Reading substitutions in a minibinder for a Flavobacteriales SMI1/KNR4 family protein

Target, an SMI1/KNR4 family protein: MLSFTKDDREALHQAGITAELHPAQPHLMSLDEVLQNKFALLNDYPQMGFYFIRFPDELVSMQLEGEHFQCFGKCCYGYFALNTKGNVCLLCTNNDYTDAPVVWVNHSLDEFIKSYSWLLSGVFQLKGSDTSTQEKLFAVLDKVAQQITEAIRELNPELLEEGSLWSQFIYMIEDGWFSTAYHEIFYIREGRRSL

Starting binder: GLDLKTATADEVKEALEKYMEEKKDVLNSQLKNSTIDPEEAKSAIVVMLTRAYKKFGSINDIYKKIDDVLEIIGSMTMTELRKYLRENV

Co-folded model of the target and the binder:
């Protein structure tokens, strides 16, 4: 879960994002219900150091250039939030992903959680796979990337359009960044433990 | 040294990791004003070039490709680097 820290506040301020913390709102039950389903999926897979989306302890309203958002998550590129139409957007706090300050991600929170759940399922499949050689690693990277691509295409092919966030995450699968075997080998040699 | 006609992917990966370690100061210098994590960049470069190694005539051709990437990496985001590797490797 995400608590808003000094670093978060500084990143938001530097990106021109105004953020207000609010008590949890029971009438926003769809978010809580989706998080509960997501946490049920995650209960079988311990959180790992490469989890890149974190969910806040409380509801956070955000404003950027006159537009209003309800934040529900964070990744290395910025903050995930619902706009007033209920679309999931990424409010970028750096230019590591794109130069755009706001990026459309999904039509709804439900669609986002399904997309993210497919990505996480693939990441955990990589963790459980035999990657003892580069050929075995490449085979499982290709298999997982293809499975996620097909699942997201069946969900909504717009999510795979050029420059989309999900296409970038699939690239991260293909280049081994999300591979727990590659990271475990690397981090084990440097003394890092998996969660 | 390494003959790509007979090399395994593991041997190529090992050679590329050694080359990236030799280029560590170049990589860090190029990323000095960048938000790219050097370990993330190294991982992407090594994996993508290793999986494509059979497309190259020699290991030195791969090293030249790494040098080309290192020359421009400082003007990229990590997402742009991934796209570049996918399109140009």
């Amino acid at each position: 879960m995400l608590s808003f820290t000094k670093d978060d506040r500084e990143a938001l301020h530097q990106a021109g994002i105004t953020a207000e913390l609010h008590p949890a709102q029971p009438h926003l039950m769809s978010l809580d219900e989706v998080l509960q389903n997501k946490f049920a999926l995650l209960n079988d897979y311990p959180q790992m150091g490469f989890y890149f989306i974190r969910f806040p302890d409380e509801l956070v309203s955000m404003q950027l250039e006159g537009e209003h958002f309800q934040c529900f998550g964070k990744c290395c590129y910025g903050y995930f939030a619902l706009n007033t139409k209920g679309n999931v957007c990424l409010l970028c706090t750096n230019n590591d992903y794109t130069d755009a300050p706001v990026v459309w991600v999904n039509h709804s929170l439900d669609e986002f959680i399904k997309s993210y759940s497919w990505l996480l399922s693939g990441v955990f499949q990589l963790k459980g796979s035999d990657t003892s050689t580069q050929e075995k690693l490449f085979a499982v990277l290709d298999k997982v990337a293809q499975q996620i691509t097909e699942a997201i295409r069946e969900l909504n092919p717009e999510l795979l359009e050029e420059g989309s966030l999900w296409s970038q995450f699939i690239y991260m699968i293909e280049d081994g960044w999300f591979s727990t075997a590659y990271h475990e080998i690397f981090y084990i040699r440097e003394g890092r433990r998996s969660l | 040294g390494l003959d790509l006609k007979t090399a395994t992917a593991d041997e190529v990966k090992e050679a590329l990791e050694k080359y990236m370690e030799e280029k560590k100061d170049v990589l860090n210098s190029q990323l000095k004003n960048s938000t790219i994590d050097p370990e993330e960049a190294k991982s992407a470069i090594v994996v993508m070039l290793t999986r494509a190694y059979k497309k190259f005539g020699s290991i030195n051709d791969i090293y030249k490709k790494i040098d080309d990437v290192l020359e421009i990496i400082g003007s990229m985001t990590m997402t742009e680097l991934r796209k570049y590797l996918r399109e140009n490797v």

Every structure and binding outcome here is a computed prediction, with no experimental measurement behind it.

Q: In the starting binder, Glu39 has no stable partner, Val47 rests against target Asp175, and Thr79 hydrogen-bonds to target Asp96 while touching Tyr97 and Gln168. Is predicted binding lower or higher after p.Glu39Met + p.Val47Lys + p.Thr79Phe?

A: Far lower. No reliable binding pose emerges, and no single substitution can be blamed. The start remains the current lead.

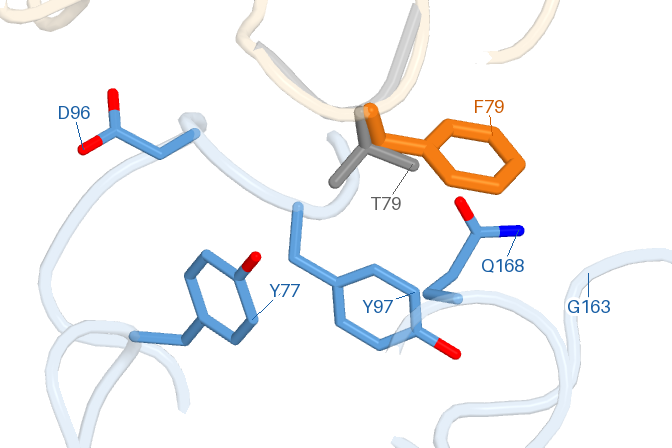
Binder p.Thr79Phe overlaid on the earlier pose near target Asp96 and Tyr97, with the old side chain gray, the new orange and target residues blue. Each close-up shows one of several predicted models, with close polar atoms joined by dashes; the text follows the consensus of the predictions, so the two can differ.

Q: Binder Val47, in helix 2, touches only target Asp175. Is p.Val47Tyr worth pursuing for binding?

A: Yes, it is predicted to bind far better and becomes the current lead. Tyrosine reaches target Phe138, Leu141, Asp175 and Gly176 and hydrogen-bonds to the Glu174 backbone, while binder Met78 gains contact with target Trp177. The ring probably fills a partly hydrophobic space that valine cannot span.

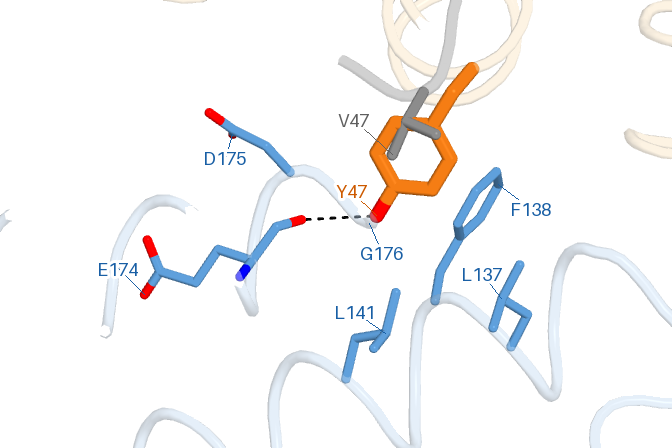
Binder p.Val47Tyr beside target Phe138, Leu141 and Glu174.

Q: Binder Glu40 grazes target Trp177 and Ile185, binder Arg51 touches target Phe138 and salt-bridges to Asp142, and binder Arg82 contacts target Asp175 and Trp177. What does p.Glu40Asp + p.Arg51Lys + p.Arg82Met mean for target engagement?

A: Much weaker predicted engagement, with no convincing pose. Two substitutions conserve charge, making position 82 a suspect, but its effect is not isolated.

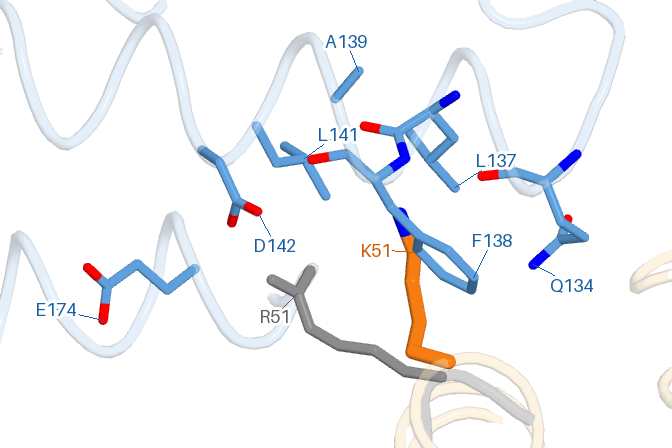
Binder p.Arg51Lys overlaid on the earlier pose near target Phe138 and Asp142.

Q: Binder Arg82, in helix 4, hydrogen-bonds to the target's Asp175 backbone and lies against Trp177. Does p.Arg82Gly enhance binding?

A: No, it sharply reduces predicted binding, leaving the binder's placement uncertain. Glycine has no side chain to make those contacts and may also loosen the helix.

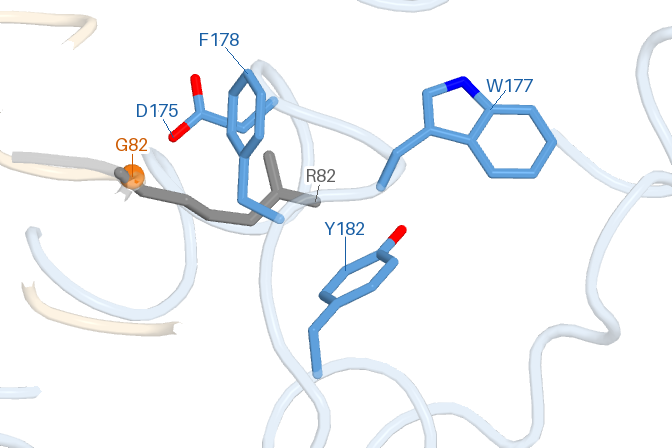
Binder p.Arg82Gly beside target Asp175 and Trp177.

Q: Binder Thr35 and Ala44 lack lasting contacts, while Tyr47 spans the target's Phe138 patch. Would you expect p.Thr35Ser + p.Ala44Leu + p.Tyr47Leu to destabilise the complex?

A: No, predicted stability stays about the same, and the current lead is kept. Ser35 finds no partner, Leu47 retains target Phe138 and Asp175, and binder Leu44 and Arg82 add packing and a salt bridge, respectively, at Asp175. These gains may offset losing the ring.

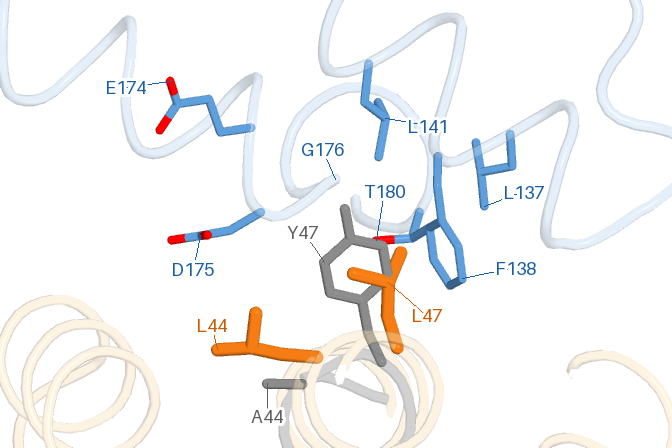
Binder p.Tyr47Leu + p.Ala44Leu beside target Phe138 and Asp175.

Q: Binder Arg86, in helix 4, leans on target Tyr171 and salt-bridges to Asp175. Is predicted binding lower or higher after p.Arg86Asn?

A: Far lower, with no dependable pose. Short, neutral asparagine probably replaces neither arginine's reach nor its attraction to the acid.

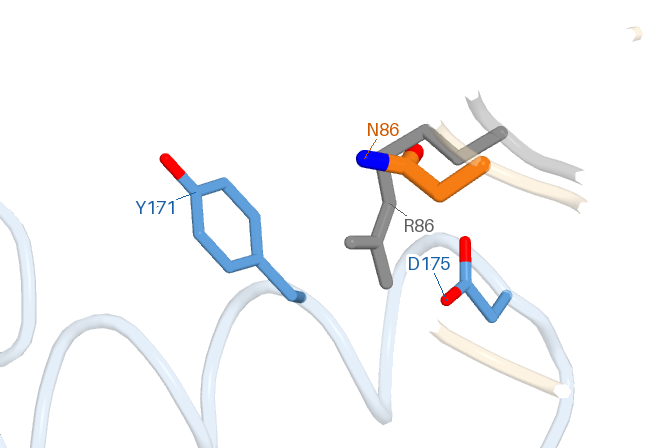
Binder p.Arg86Asn overlaid on the earlier pose near target Tyr171 and Asp175.

Q: Binder Thr77 touches target Asp96, Thr79 hydrogen-bonds to that residue's backbone, and Arg86 holds target Tyr171 and Asp175. Is p.Thr77Lys + p.Thr79Phe + p.Arg86Tyr worth pursuing?

A: No, it is predicted to bind worse. Lys77 only brushes target Asn95 and Asp96, Phe79 meets target Asp96 and Tyr97, and Tyr86 keeps target Tyr171. Packing apparently fails to repay the lost hydrogen bond and salt bridge.

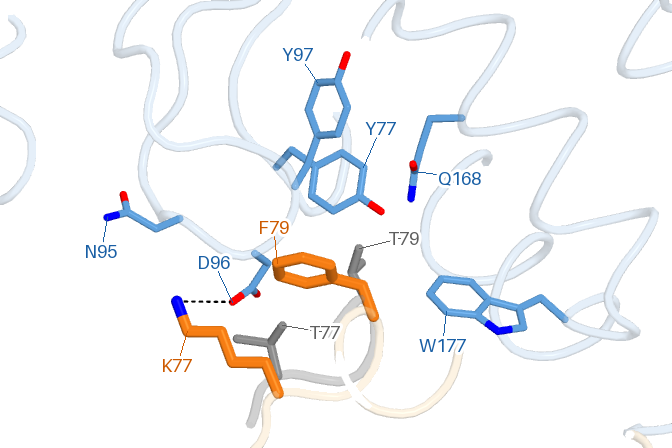
Binder p.Thr79Phe + p.Thr77Lys beside target Asn95, Asp96 and Tyr97.

Q: Binder Asp37 salt-bridges to target Arg189 and binder Arg86 to target Asp175, while Ala44 has no partner. What follows for engagement from p.Asp37Ala + p.Ala44Arg + p.Arg86Ser?

A: Weaker engagement is expected. Arg44 hydrogen-bonds to the target's Asp175 backbone and touches Trp177, but Ala37 and Ser86 lose hold of the target. The missing salt bridges probably outweigh the gain.

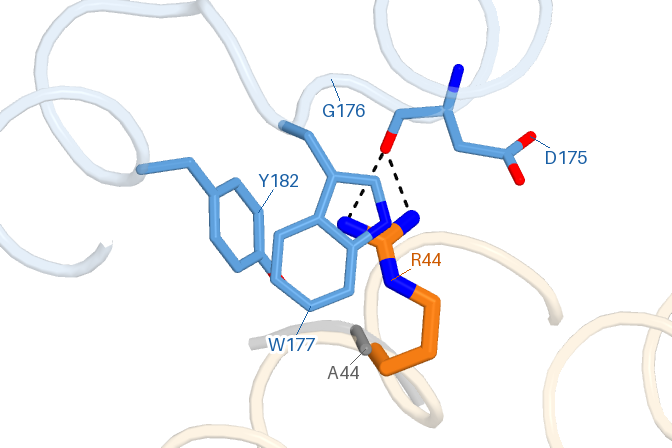
Binder p.Ala44Arg beside target Asp175 and Trp177.

Q: Binder Ala44, in helix 2, makes no consistent target contact. Does p.Ala44Glu enhance binding?

A: No, predicted binding falls steeply, and no trustworthy pose remains. Repulsion from nearby target Asp175 is a plausible cause: even a position without contacts can feel a neighbouring charge.

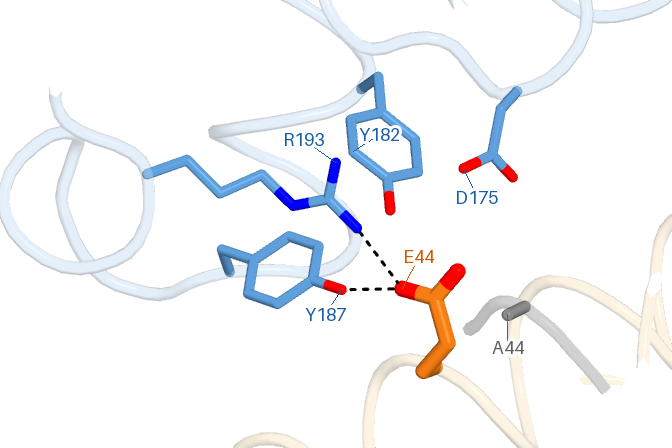
Binder p.Ala44Glu beside target Asp175 and Tyr182.

Q: Binder Arg82 reaches both Trp177 and the Asp175 backbone of the target. Would you expect p.Arg82Asn to destabilise the complex?

A: Yes, the modelled complex is strongly destabilised. The binder shifts, and Asn82 merely skims both residues, suggesting that a small polar side chain cannot cover this surface.

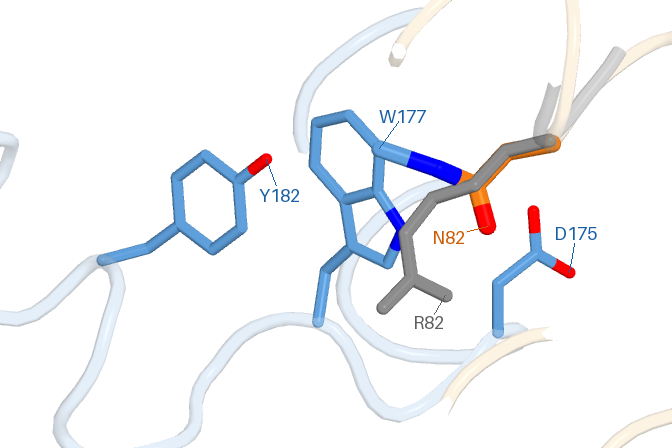
Binder p.Arg82Asn beside target Asp175 and Trp177.

Q: Binder Asp10, in helix 1, contacts target Thr133 and Gln134, while binder Tyr47 and Arg86 engage the target's Phe138 and Tyr171 patches. Is predicted binding lower or higher after p.Asp10Tyr + p.Tyr47Arg + p.Arg86Trp?

A: Much lower, and the binder cannot be placed reliably. Putting charge against hydrophobic residues and removing the salt bridge to target Asp175 could both contribute.

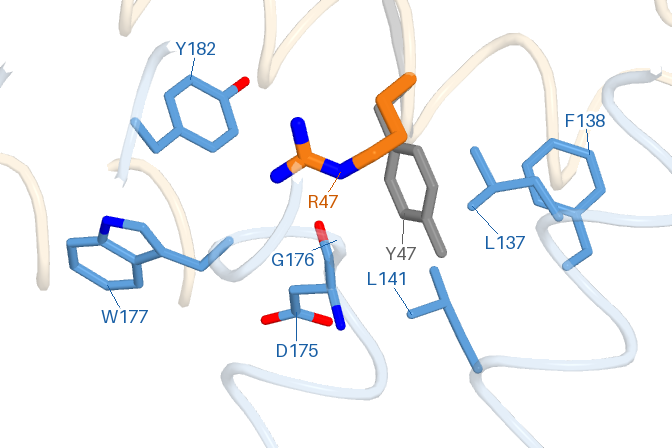
Binder p.Tyr47Arg overlaid on the earlier pose near target Phe138 and Leu141.

Q: Binder Thr79, early in helix 4, hydrogen-bonds to the target's Asp96 backbone. Is p.Thr79Val worth pursuing?

A: Not for binding, which is predicted to be essentially unchanged, so threonine stays. Similarly sized valine nestles against target Tyr97 and Gln168, apparently trading a hydrogen bond for comparable packing.

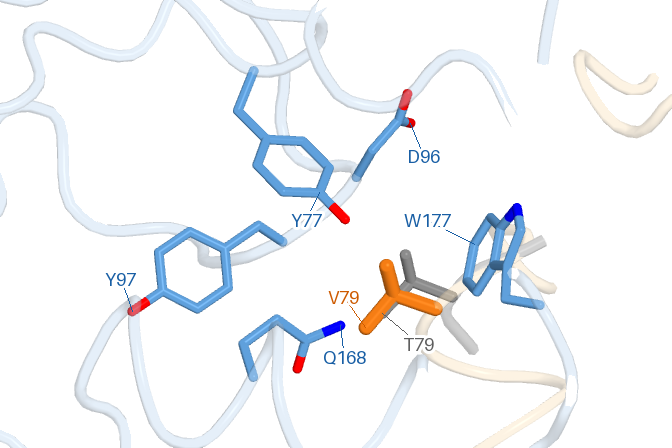
Binder p.Thr79Val beside target Asp96, Tyr97 and Gln168.

Q: Binder Asp37 and Arg51 pair with target Arg189 and Asp142, respectively, and binder Glu40 grazes target Trp177 and Ile185. How does p.Asp37Lys + p.Glu40Asp + p.Arg51Lys affect engagement?

A: Predicted engagement weakens, and the pose moves. Lys51 preserves its salt bridge, but Lys37 has none, and Asp40 sits near target Glu184. Lost attraction and added repulsion may explain the decline.

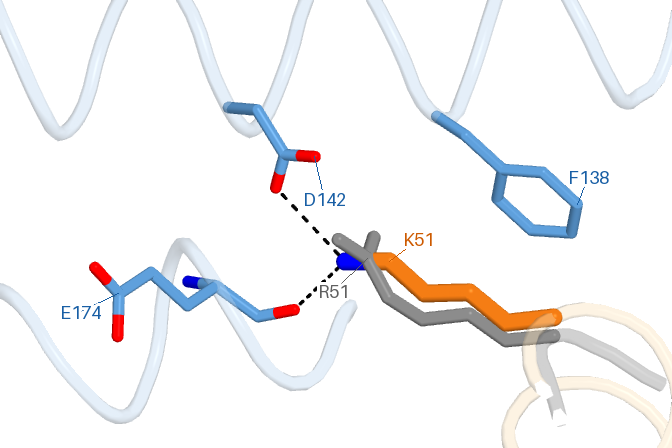
Binder p.Arg51Lys beside target Phe138, Asp142 and Glu174.

Q: Binder Ala9 touches target Gln134, Arg51 holds target Phe138 and Asp142, and Thr79 bonds to target Asp96. Does p.Ala9Thr + p.Arg51Glu + p.Thr79Ser enhance binding?

A: No, it greatly reduces predicted binding and yields no credible pose. Reversing the charge opposite Asp142 is the likeliest cause, though the other substitutions may contribute.

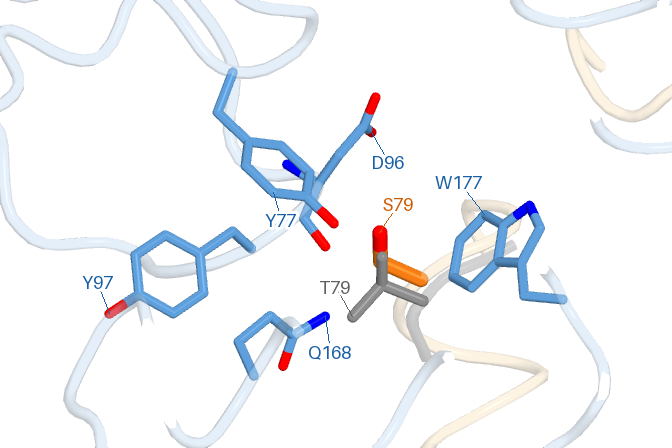
Binder p.Thr79Ser overlaid on the earlier pose near target Asp96 and Tyr97.

Q: Binder Ser43 touches target Tyr182, Ala44 is unpartnered, and Tyr47 adds a hydrogen bond with target Glu174 to its ring packing. Would you expect p.Ser43Asn + p.Ala44Leu + p.Tyr47Phe to destabilise the complex?

A: No, computed stability is about equal, and the current lead stands. Phe47 keeps the packing without the hydrogen bond, Leu44 meets target Asp175, and Asn43 hardly reaches Tyr182. Tyrosine's hydroxyl seems dispensable in this combination.

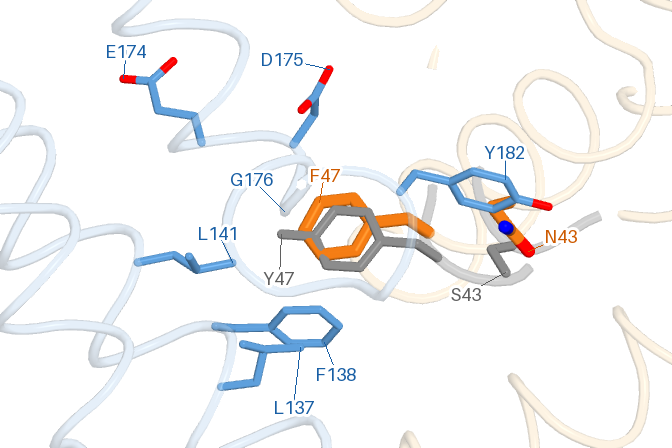
Binder p.Tyr47Phe + p.Ser43Asn beside target Phe138, Leu141 and Tyr182.

Q: Binder Ser43 rests on target Tyr182, Met48 on target Asp175, and Arg82 on target Trp177 while bonding to the Asp175 backbone. Is predicted binding lower or higher after p.Ser43Asn + p.Met48Arg + p.Arg82Phe?

A: Higher, and all three substitutions enter the current lead. Arg48 salt-bridges to Asp175, Phe82 covers Asp175 and Trp177, and Asn43 only brushes Tyr182. Helix 2 may now supply the positive charge while the ring supplies bulk, but their contributions are not separated.

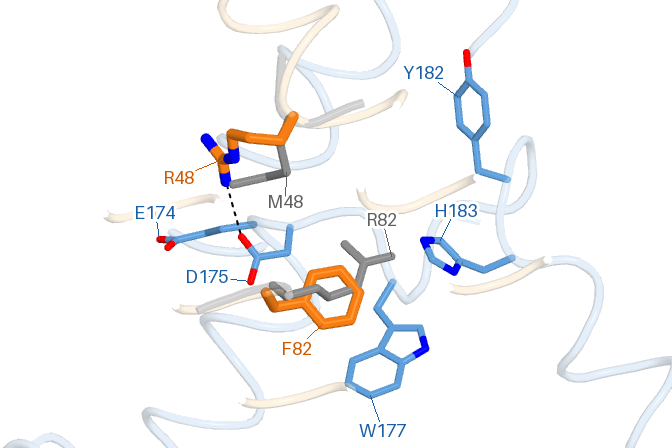
Binder p.Arg82Phe + p.Met48Arg beside target Asp175 and Trp177.

Q: Binder Glu80, in helix 4, has no persistent target contact. Is p.Glu80Lys worth pursuing?

A: Yes, it is predicted to bind better and is carried forward. Lys80 salt-bridges to target Asp99 and hydrogen-bonds to the Asn95 backbone. Binder Thr77 gains hydrogen bonds to target Asp96, while binder Thr79 trades one to that residue's backbone for one to target Tyr77. Positive charge probably suits this acidic loop.

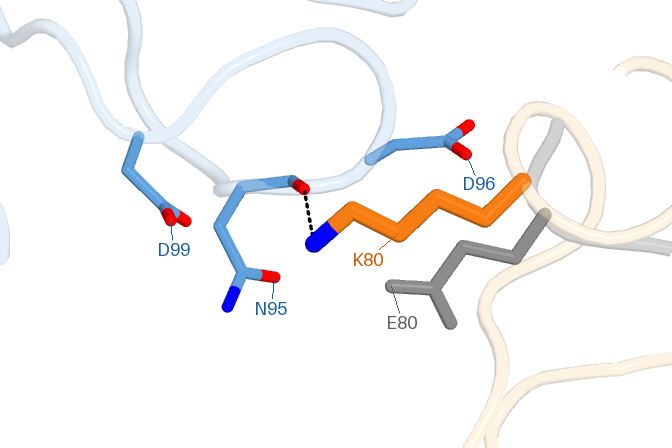
Binder p.Glu80Lys beside target Asn95, Asp96 and Asp99.

The best design overall carries p.Ser43Asn + p.Val47Tyr + p.Met48Arg + p.Glu80Lys + p.Arg82Phe. Its interface is confidently modelled, and it is predicted to bind far better than the start.

Final binder: GLDLKTATADEVKEALEKYMEEKKDVLNSQLKNSTIDPEEAKNAIVYRLTRAYKKFGSINDIYKKIDDVLEIIGSMTMTKLFKYLRENV

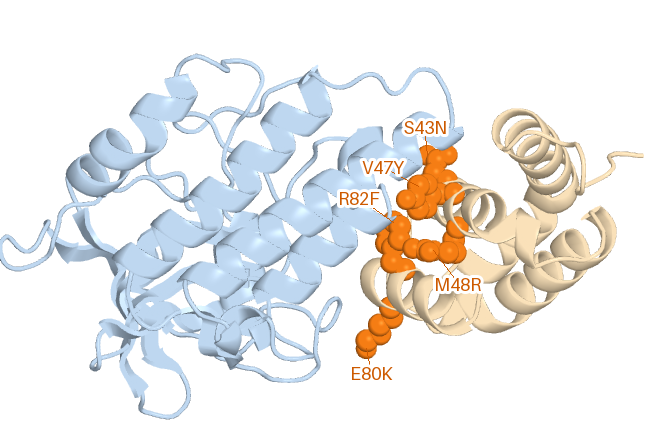
The final complex, with the target pale blue, the binder pale orange and side chains differing from the start as orange spheres.

The predictions favor a binder whose helices 2 and 4 combine hydrophobic packing with positive charge. Binder position 47 does well with tyrosine against target Phe138 and Leu141; phenylalanine and leucine perform similarly in variants that also carry Leu44. Position 82 appears to need bulk against target Trp177, from arginine or, alongside Arg48, phenylalanine. Binder Arg48 and Arg86 pair with target Asp175, Arg51 with target Asp142, and Lys80 with target Asp99. Binder Thr77 and Thr79 meet the target's Asp96 loop, with valine tolerated at 79, while helix 1 rests against target Gln134.

The predictions disfavor glutamate at binder position 44, glycine or asparagine at 82, and giving up Arg86. On the less direct evidence of combined substitutions, they also argue against positive charge at 47, negative charge at 51 and losing Asp37.